Student: A valine juts out from the start of a target helix, with both binder helices closing around it. What protein is this?

Tutor: It is the NIF system FeS cluster assembly NifU N-terminal domain-containing protein from Mycoplasma amphoriforme. Every structure and binding effect here is a computed estimate, not a measurement.

Student: These are the sequences.

Target: MDNFDFYLKIKDHQIIDIKYCGEGCVISISANEILCENILEKSQTKAIKIFENFLQLVTTGKPILKSALPEIFFVFDKLYLQPGRINCASLATNSLLKFLESHS

Starting minibinder, 76 residues: SSAKARAIEKEAKKFMRELRDLKREIARNGGDNEEDKKLLEMLKEMFYFLARLIMKIFEEEFEEEAKNKEEEEEEE

Predicted starting complex, target first:
């Protein structure tokens, strides 16, 4: 079972630090690290757009807007064909999106 | 080939965890000199390469399973 706890520092509507701890499958480790690398120092608005586009990508194979999603995330563009692996890629993103939306 | 894919997944997960831990250790010790910045960038690129490799392996495994299922259905 994948179990991650995320820790964010936000200042002036920017994500100035993000960390996590926990264990999971190789897909979740990959997704979590890529997520942290690409939302660090982004505004909350930009991070929300990244989260929304990543979630669309892993569930349907395409983002809402291709230019809003850093290129590395597209390694996950075939996950939608393997429903049992979608949660590994998306669990952290779903939680972070809900958190940011409730605090924006 | 399925057994080989699972073995590669296991080793890639172990390596990804080691890269993550090393990156965090460098950042924890300051991580602000030029050698550390170059090392952190290299570790990021290695991680991205492994992520691409692993996702490609899962994609190929899925496509092979789908192809084999179609062939079995035609033989029936």
């Amino acid at each position: 079972m994948d179990n991650f706890d995320f820790y964010l520092k936000i200042k002036d509507h920017q994500i100035i630090d993000i960390k996590y701890c926990g264990e999971g499958c190789v897909i979740s480790i990959s997704a979590n690290e890529i997520l942290c690398e690409n939302i660090l120092e982004k505004s909350q608005t930009k991070a929300i757009k990244i989260f929304e586009n990543f979630l669309q990508l892993v569930t349907t194979g395409k983002p809402i807007l291709k230019s809003a999603l850093p290129e590395i995330f597209f390694v996950f563009d075939k996950l939608y064909l393997q429903p049992g692996r979608i949660n590994c890629a998306s669990l952290a993103t779903n939680s972070l999106l809900k958190f940011l939306e409730s605090h924006s | 080939s399925s057994a080989k894919a699972r073995a590669i997944e296991k080793e890639a997960k172990k390596f990804m965890r080691e890269l993550r831990d090393l990156k965090r250790e460098i950042a924890r010790n300051g991580g602000d000199n030029e050698e550390d910045k170059k090392l952190l960038e290299m570790l990021k690129e290695m991680f991205y390469f492994l992520a691409r490799l692993i996702m490609k392996i899962f994609e190929e495994e899925f496509e092979e399973e789908a192809k084999n299922k179609e062939e079995e259905e035609e033989e029936e």

So that valine is the target's Val26. Should a binder mutant with Lys13→Met, Met16→Trp, Tyr48→Trp and Phe58→Gln bind worse than the starting design?

Tutor: Yes, far worse by prediction, with no reliable pose. Originally Lys13 and Met16 on the binder's first helix and Phe58 on its second all touch target Val26, while Tyr48 hydrogen-bonds to target Asn38. Bulky tryptophans may not fit, but no single edit can be blamed. The starting design remains the current lead.

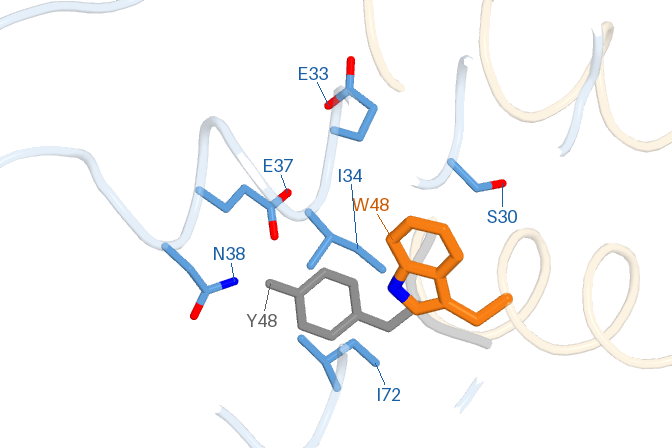
Tyr48→Trp is shown near target Ile34, Asn38 and Ile72, with the old side chain gray, the new one orange and target residues blue. Dashes in these pictures mark polar contacts in a single prediction; the text counts only contacts that most of the models share.

Student: Does Arg52→Asn make the binder less sticky?

Tutor: Yes, much less sticky in the prediction. From the second helix, arginine lays its long stem against target Ile72 and Val75. Asparagine only grazes Val75, and binder Tyr48 loses its bond to target Asn38. This hydrophobic patch probably needs the longer reach.

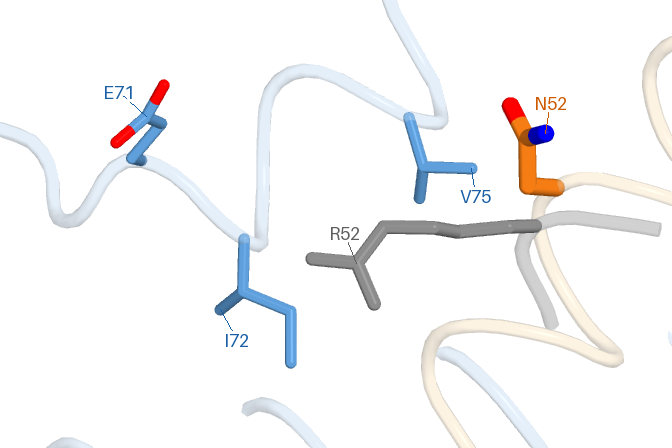
Arg52→Asn is shown with target Glu71, Ile72 and Val75.

Student: Would Met16→Glu hold the target more firmly?

Tutor: No, far less firmly, according to the prediction, and no dependable pose emerges. Methionine rests against target Val26. A carboxylate there would likely shed water without finding a compensating partner.

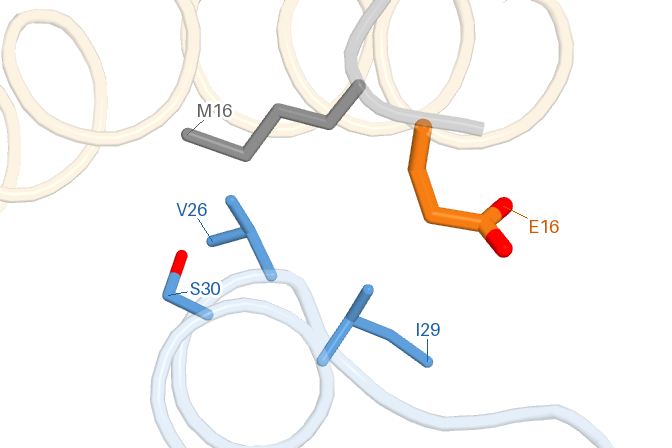
Met16→Glu is shown with target Val26, Ile29 and Ser30.

Student: Are Glu9→Ile, Phe47→Ala, Tyr48→Arg and Met55→Gln together expected to enhance or reduce affinity?

Tutor: They are expected to reduce it greatly, leaving the placement uncertain. In the current lead, Glu9 touches target Val26, Phe47 covers Ile29, Ser30 and Glu33, Tyr48 meets Ile34 and Ile72, and Met55 meets Val75 and Phe76. Much of the second helix's nonpolar face disappears at once, a plausible cause.

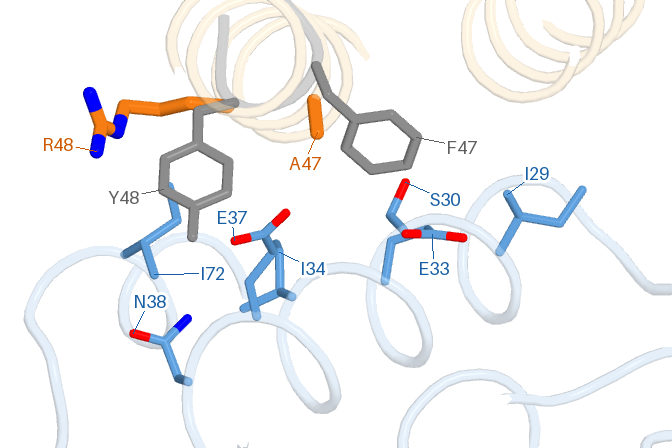
Tyr48→Arg and Phe47→Ala are laid onto the earlier design's pose near target Ile29, Glu33, Ile34 and Asn38.

Student: Does Arg20→Gly improve binding, or is it a liability?

Tutor: It is a predicted liability. This first-helix arginine leans on target Glu33, which glycine scarcely reaches. Binder Arg17 gains a hydrogen bond to the target's Gly22 backbone, but binder Met16, Lys23 and Arg24 lose contacts with target Val26, Glu33 and Tyr20, respectively. Glycine probably leaves a gap and loosens the helix.

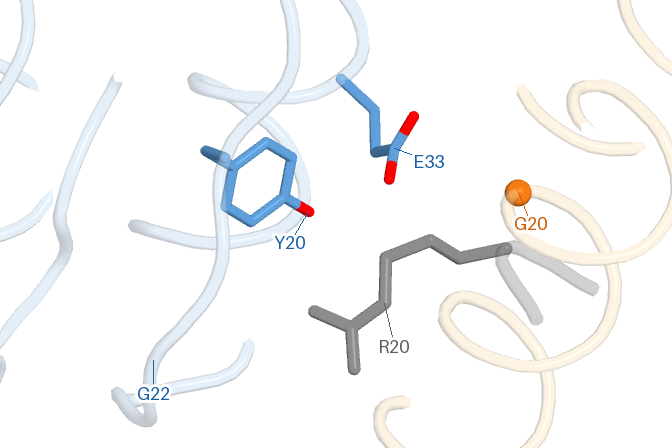
Arg20→Gly is shown with target Tyr20, Gly22 and Glu33.

Student: Should the mutant with Glu9→Arg, Lys13→Leu, Ala51→Glu and Met55→Leu bind worse than the current lead?

Tutor: Yes, predicted binding is far worse, without a trustworthy pose. Ala51 sits on the second helix, just brushing target Ser30 and Ile34, so glutamate may force a charge into a tight space. However, leucine also cannot make Lys13's side-chain bond to the target's Gly24 backbone, and the effects cannot be separated.

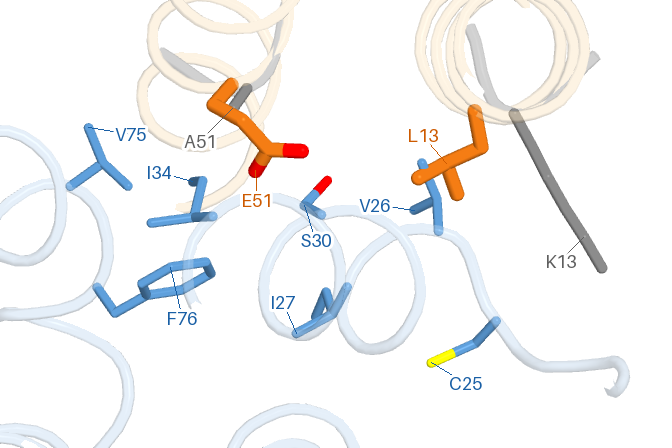
Lys13→Leu and Ala51→Glu are laid onto the earlier design's pose near target Val26, Ser30, Ile34 and Phe76.

Student: Does the binder become less sticky with Lys23→Gln?

Tutor: Yes, it is predicted to be less sticky. Lysine forms salt bridges from the first helix to target Glu33 and Glu37, whereas neutral glutamine hardly meets Glu33. Binder Arg20 picks up target Tyr20, and Phe47 slips off target Ile29. The acidic pair appears to favor a positive partner.

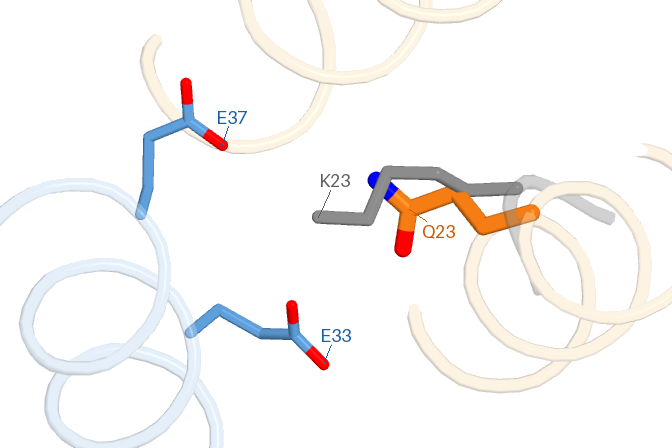
Lys23→Gln is shown with target Glu33 and Glu37.

Student: Would Lys23→Arg, Tyr48→Ile, Ala51→Tyr and Phe62→Val give a firmer hold?

Tutor: No, the predicted hold is much weaker, and the pose is unresolved. Arginine keeps the charge, but isoleucine cannot hydrogen-bond to target Asn38, tyrosine may crowd position 51, and valine offers less surface than Phe62 does to target Leu81 and Gln82. Any of these could contribute.

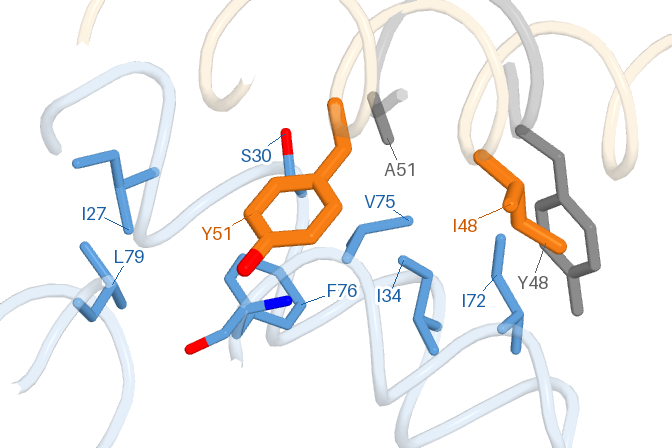
Tyr48→Ile and Ala51→Tyr are laid onto the earlier design's pose near target Ser30, Ile34, Ile72 and Phe76.

Student: What is expected of Lys44→Arg, Tyr48→Phe, Phe58→His and Phe62→Trp, all on the second helix: higher affinity or lower?

Tutor: Expected affinity is much lower, despite new polar contacts. Arg44 adds a salt bridge to target Glu37, His58 hydrogen-bonds to target Gln82 and Arg85, and Trp62 bonds to the target's Leu81 backbone. Meanwhile Phe48 lacks the hydroxyl for target Asn38, His58 leaves Val26, and binder Arg52 leaves Ile72. The new bonds may be too exposed to repay those losses.

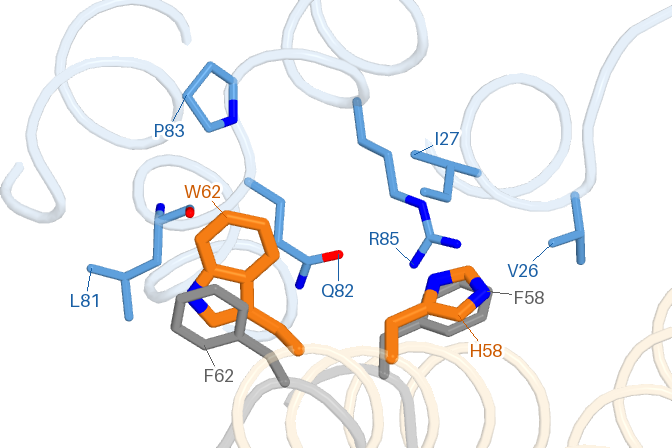
Phe58→His and Phe62→Trp are shown with target Val26, Leu81, Gln82 and Arg85.

Student: Is the mutant with Glu9→Asp, Arg20→Ile, Lys23→Phe and Phe47→Ile an improvement or a liability?

Tutor: It is a severe predicted liability, with no convincing pose. The original residues at 20, 23 and 47 all meet target Glu33. Removing both positive charges and the flat ring may leave that glutamate poorly accommodated, though no edit is isolated.

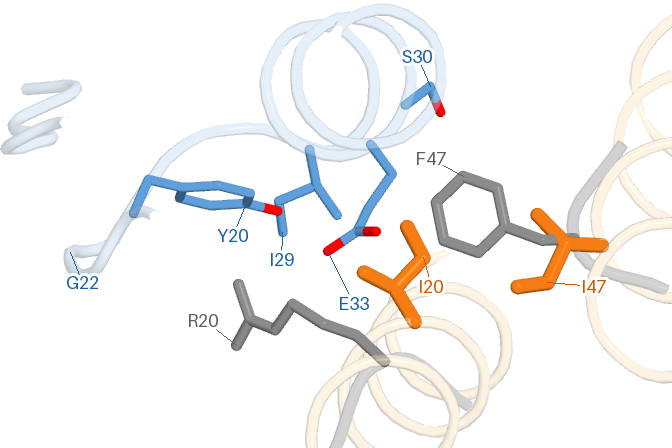
Arg20→Ile and Phe47→Ile are laid onto the earlier design's pose near target Tyr20, Ile29 and Glu33.

Student: Should Lys13→Ser, Lys44→His, Ala51→Ser and Phe58→Glu bind worse than the current lead?

Tutor: Yes, the prediction is worse. His44 still touches target Glu37, Ser51 hydrogen-bonds to Ser30, and Glu58 pairs with Arg85. But position 58 gives up target Val26 and Ile27, Ser13 keeps only Val26, and binder Glu9 loses that valine. Trading nonpolar cover for polar bonds seems unprofitable here.

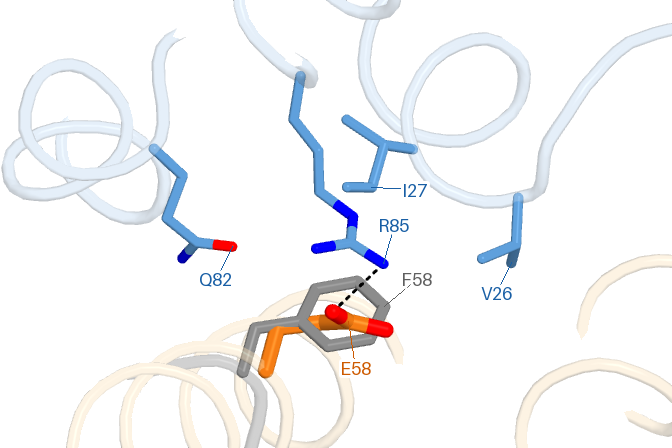
Phe58→Glu is shown with target Val26, Ile27 and Arg85.

Student: Does Arg20→Leu leave the binder less sticky?

Tutor: No, it is predicted to be stickier, and this mutant becomes the current lead. Leucine lies against target Glu33 as arginine does, while binder Arg24 loses its bond to the target's Tyr20 backbone. The contacts alone do not explain the gain. Perhaps this position needs bulk more than charge, and leucine, unlike glycine, fills the space and supports the helix.

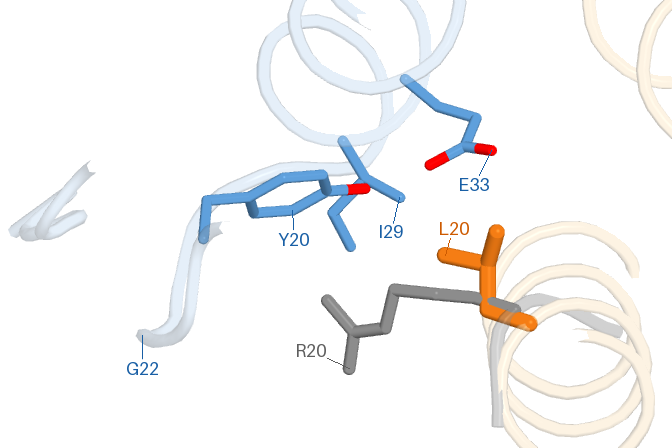
Arg20→Leu is shown with target Tyr20, Ile29 and Glu33.

Student: With Leu20 in place, would Met16→Leu grip more firmly?

Tutor: No, the modelled grip is less firm. Leucine touches target Ile29 instead of Val26. Binder Phe47 shifts from target Ile29 to Ile34, which Tyr48 loses, although binder Arg24 pairs with Glu33. Since glutamate also fares poorly, position 16 seems to need methionine's flexible, unbranched shape as well as its nonpolar character.

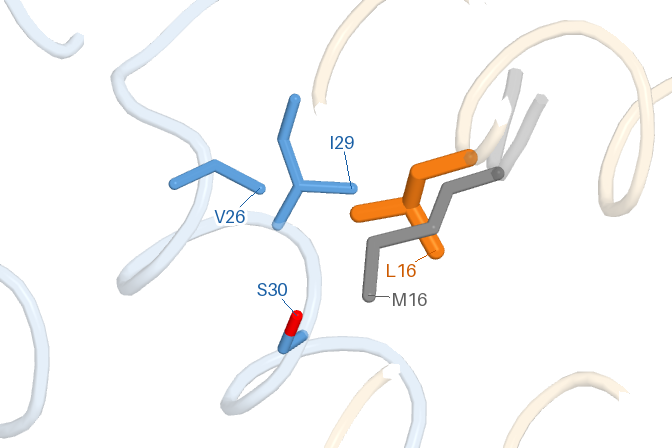
Met16→Leu is shown with target Val26, Ile29 and Ser30.

Student: Is Ala66→Ile expected to enhance or reduce affinity?

Tutor: Neither, as predicted binding stays about the same. Both residues sit far along the second helix without lasting target contact, so the extra bulk presumably has nothing to cover. The current lead keeps alanine.

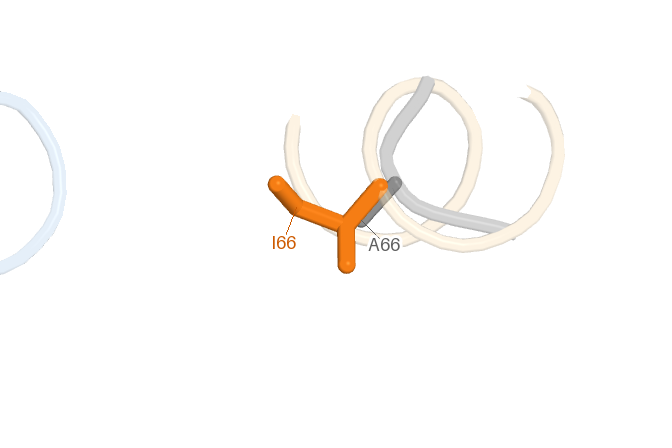
Ala66→Ile is shown with no target residue close enough to draw.

Student: Does Phe47→Leu help binding or hurt it?

Tutor: It is predicted to hurt. The ring spans target Ile29, Ser30 and Glu33, whereas leucine keeps no consistent target contact. Binder Met16 also loses target Val26, suggesting that the ring both reaches the target and supports neighboring packing.

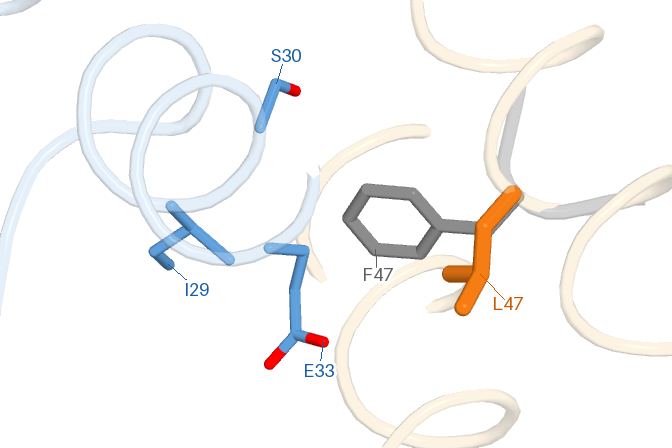
Phe47→Leu is shown with target Ile29, Ser30 and Glu33.

Student: Should Met16→Gln, Leu20→Ile, Glu61→His and Phe62→Ala bind worse than the current lead?

Tutor: Yes, far worse in the prediction, with no settled pose. Glutamine brings polarity toward target Val26, and isoleucine suits a helix less well than leucine. The other edits remove Glu61's salt bridge to target Arg85 and the ring that covers Leu81. The loss may well be shared.

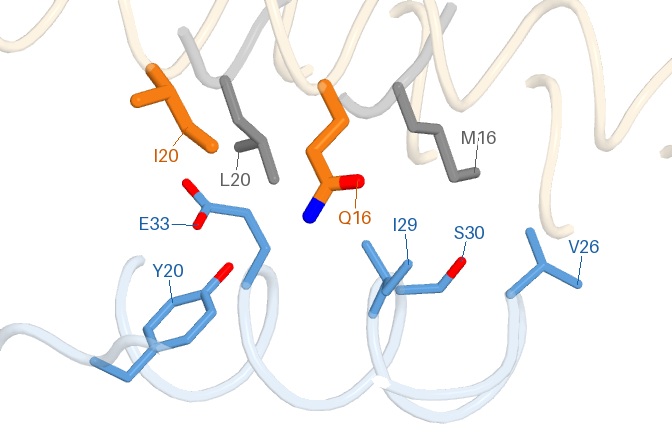
Met16→Gln and Leu20→Ile are laid onto the earlier design's pose near target Val26, Ile29 and Glu33.

Student: Do Lys13→Ala, Ile54→Ala, Phe58→Ile and Glu59→Asp make the binder less sticky?

Tutor: No, it is predicted to be stickier, and this mutant becomes the current lead. Ala13 keeps only target Val26, which Ala54 merely skims. Ile58 leaves Val26 but retains Ile27 and Arg85, and Asp59 still touches Lys78. Binder Arg17 takes over the bond to the target's Gly24 backbone, Met16 gains Ile29, and Glu9 replaces Glu61 as the partner of target Arg85. Smaller side chains may let the helices settle around Val26, but the credit belongs to the whole set.

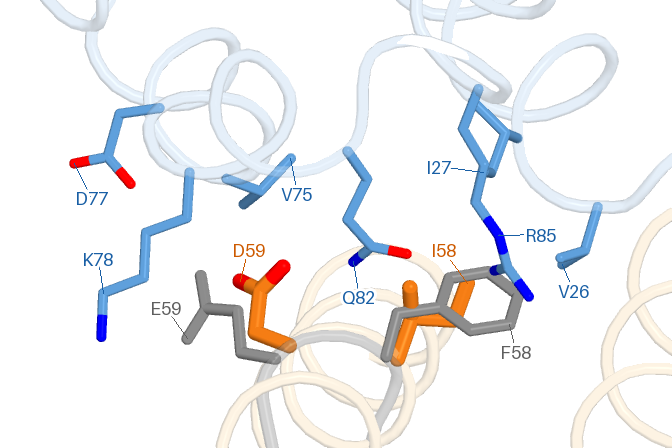
Phe58→Ile and Glu59→Asp are shown with target Val26, Ile27, Lys78 and Arg85.

Student: Which design is best overall?

Tutor: That mutant, which carries Arg20→Leu, Lys13→Ala, Ile54→Ala, Phe58→Ile and Glu59→Asp. It is predicted to bind far better than the start, with a confidently modelled interface.

Final design: SSAKARAIEKEAAKFMRELLDLKREIARNGGDNEEDKKLLEMLKEMFYFLARLAMKIIDEEFEEEAKNKEEEEEEE

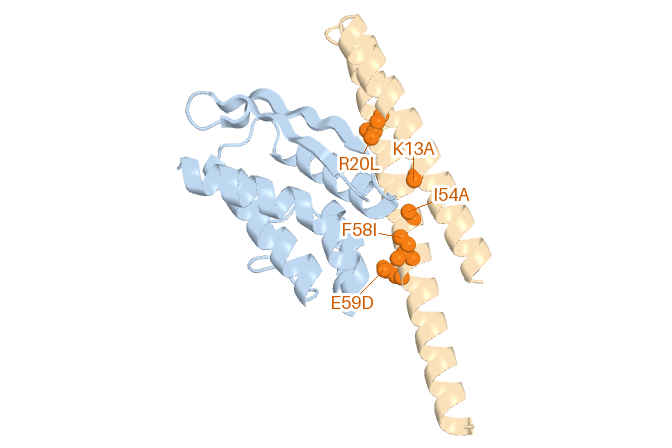
The whole final complex is shown with the target pale blue, the binder pale orange and side chains that differ from the start as orange spheres.

Student: What does this target want from a binder?

Tutor: The predictions favor a well-fitted nonpolar core: flexible Met16 on target Val26 and Ile29, aromatic Phe47 across Ile29, Ser30 and Glu33, Leu20 against Glu33, and long Arg52 over Ile72 and Val75. At the edge, they favor positive Lys23 facing target Glu33 and Glu37.

With less direct evidence, they favor keeping Tyr48 bonded to target Asn38, Met55 against Val75, Phe76 and Leu79, Phe62 on Leu81, and position 51 small. Alanines at 13 and 54, Ile58 and Asp59 are favored as a group.

They disfavor charge or branching at 16, glycine at 20, neutralizing 23, shortening 47 or 52, and mutants that trade core packing for extra polar bonds.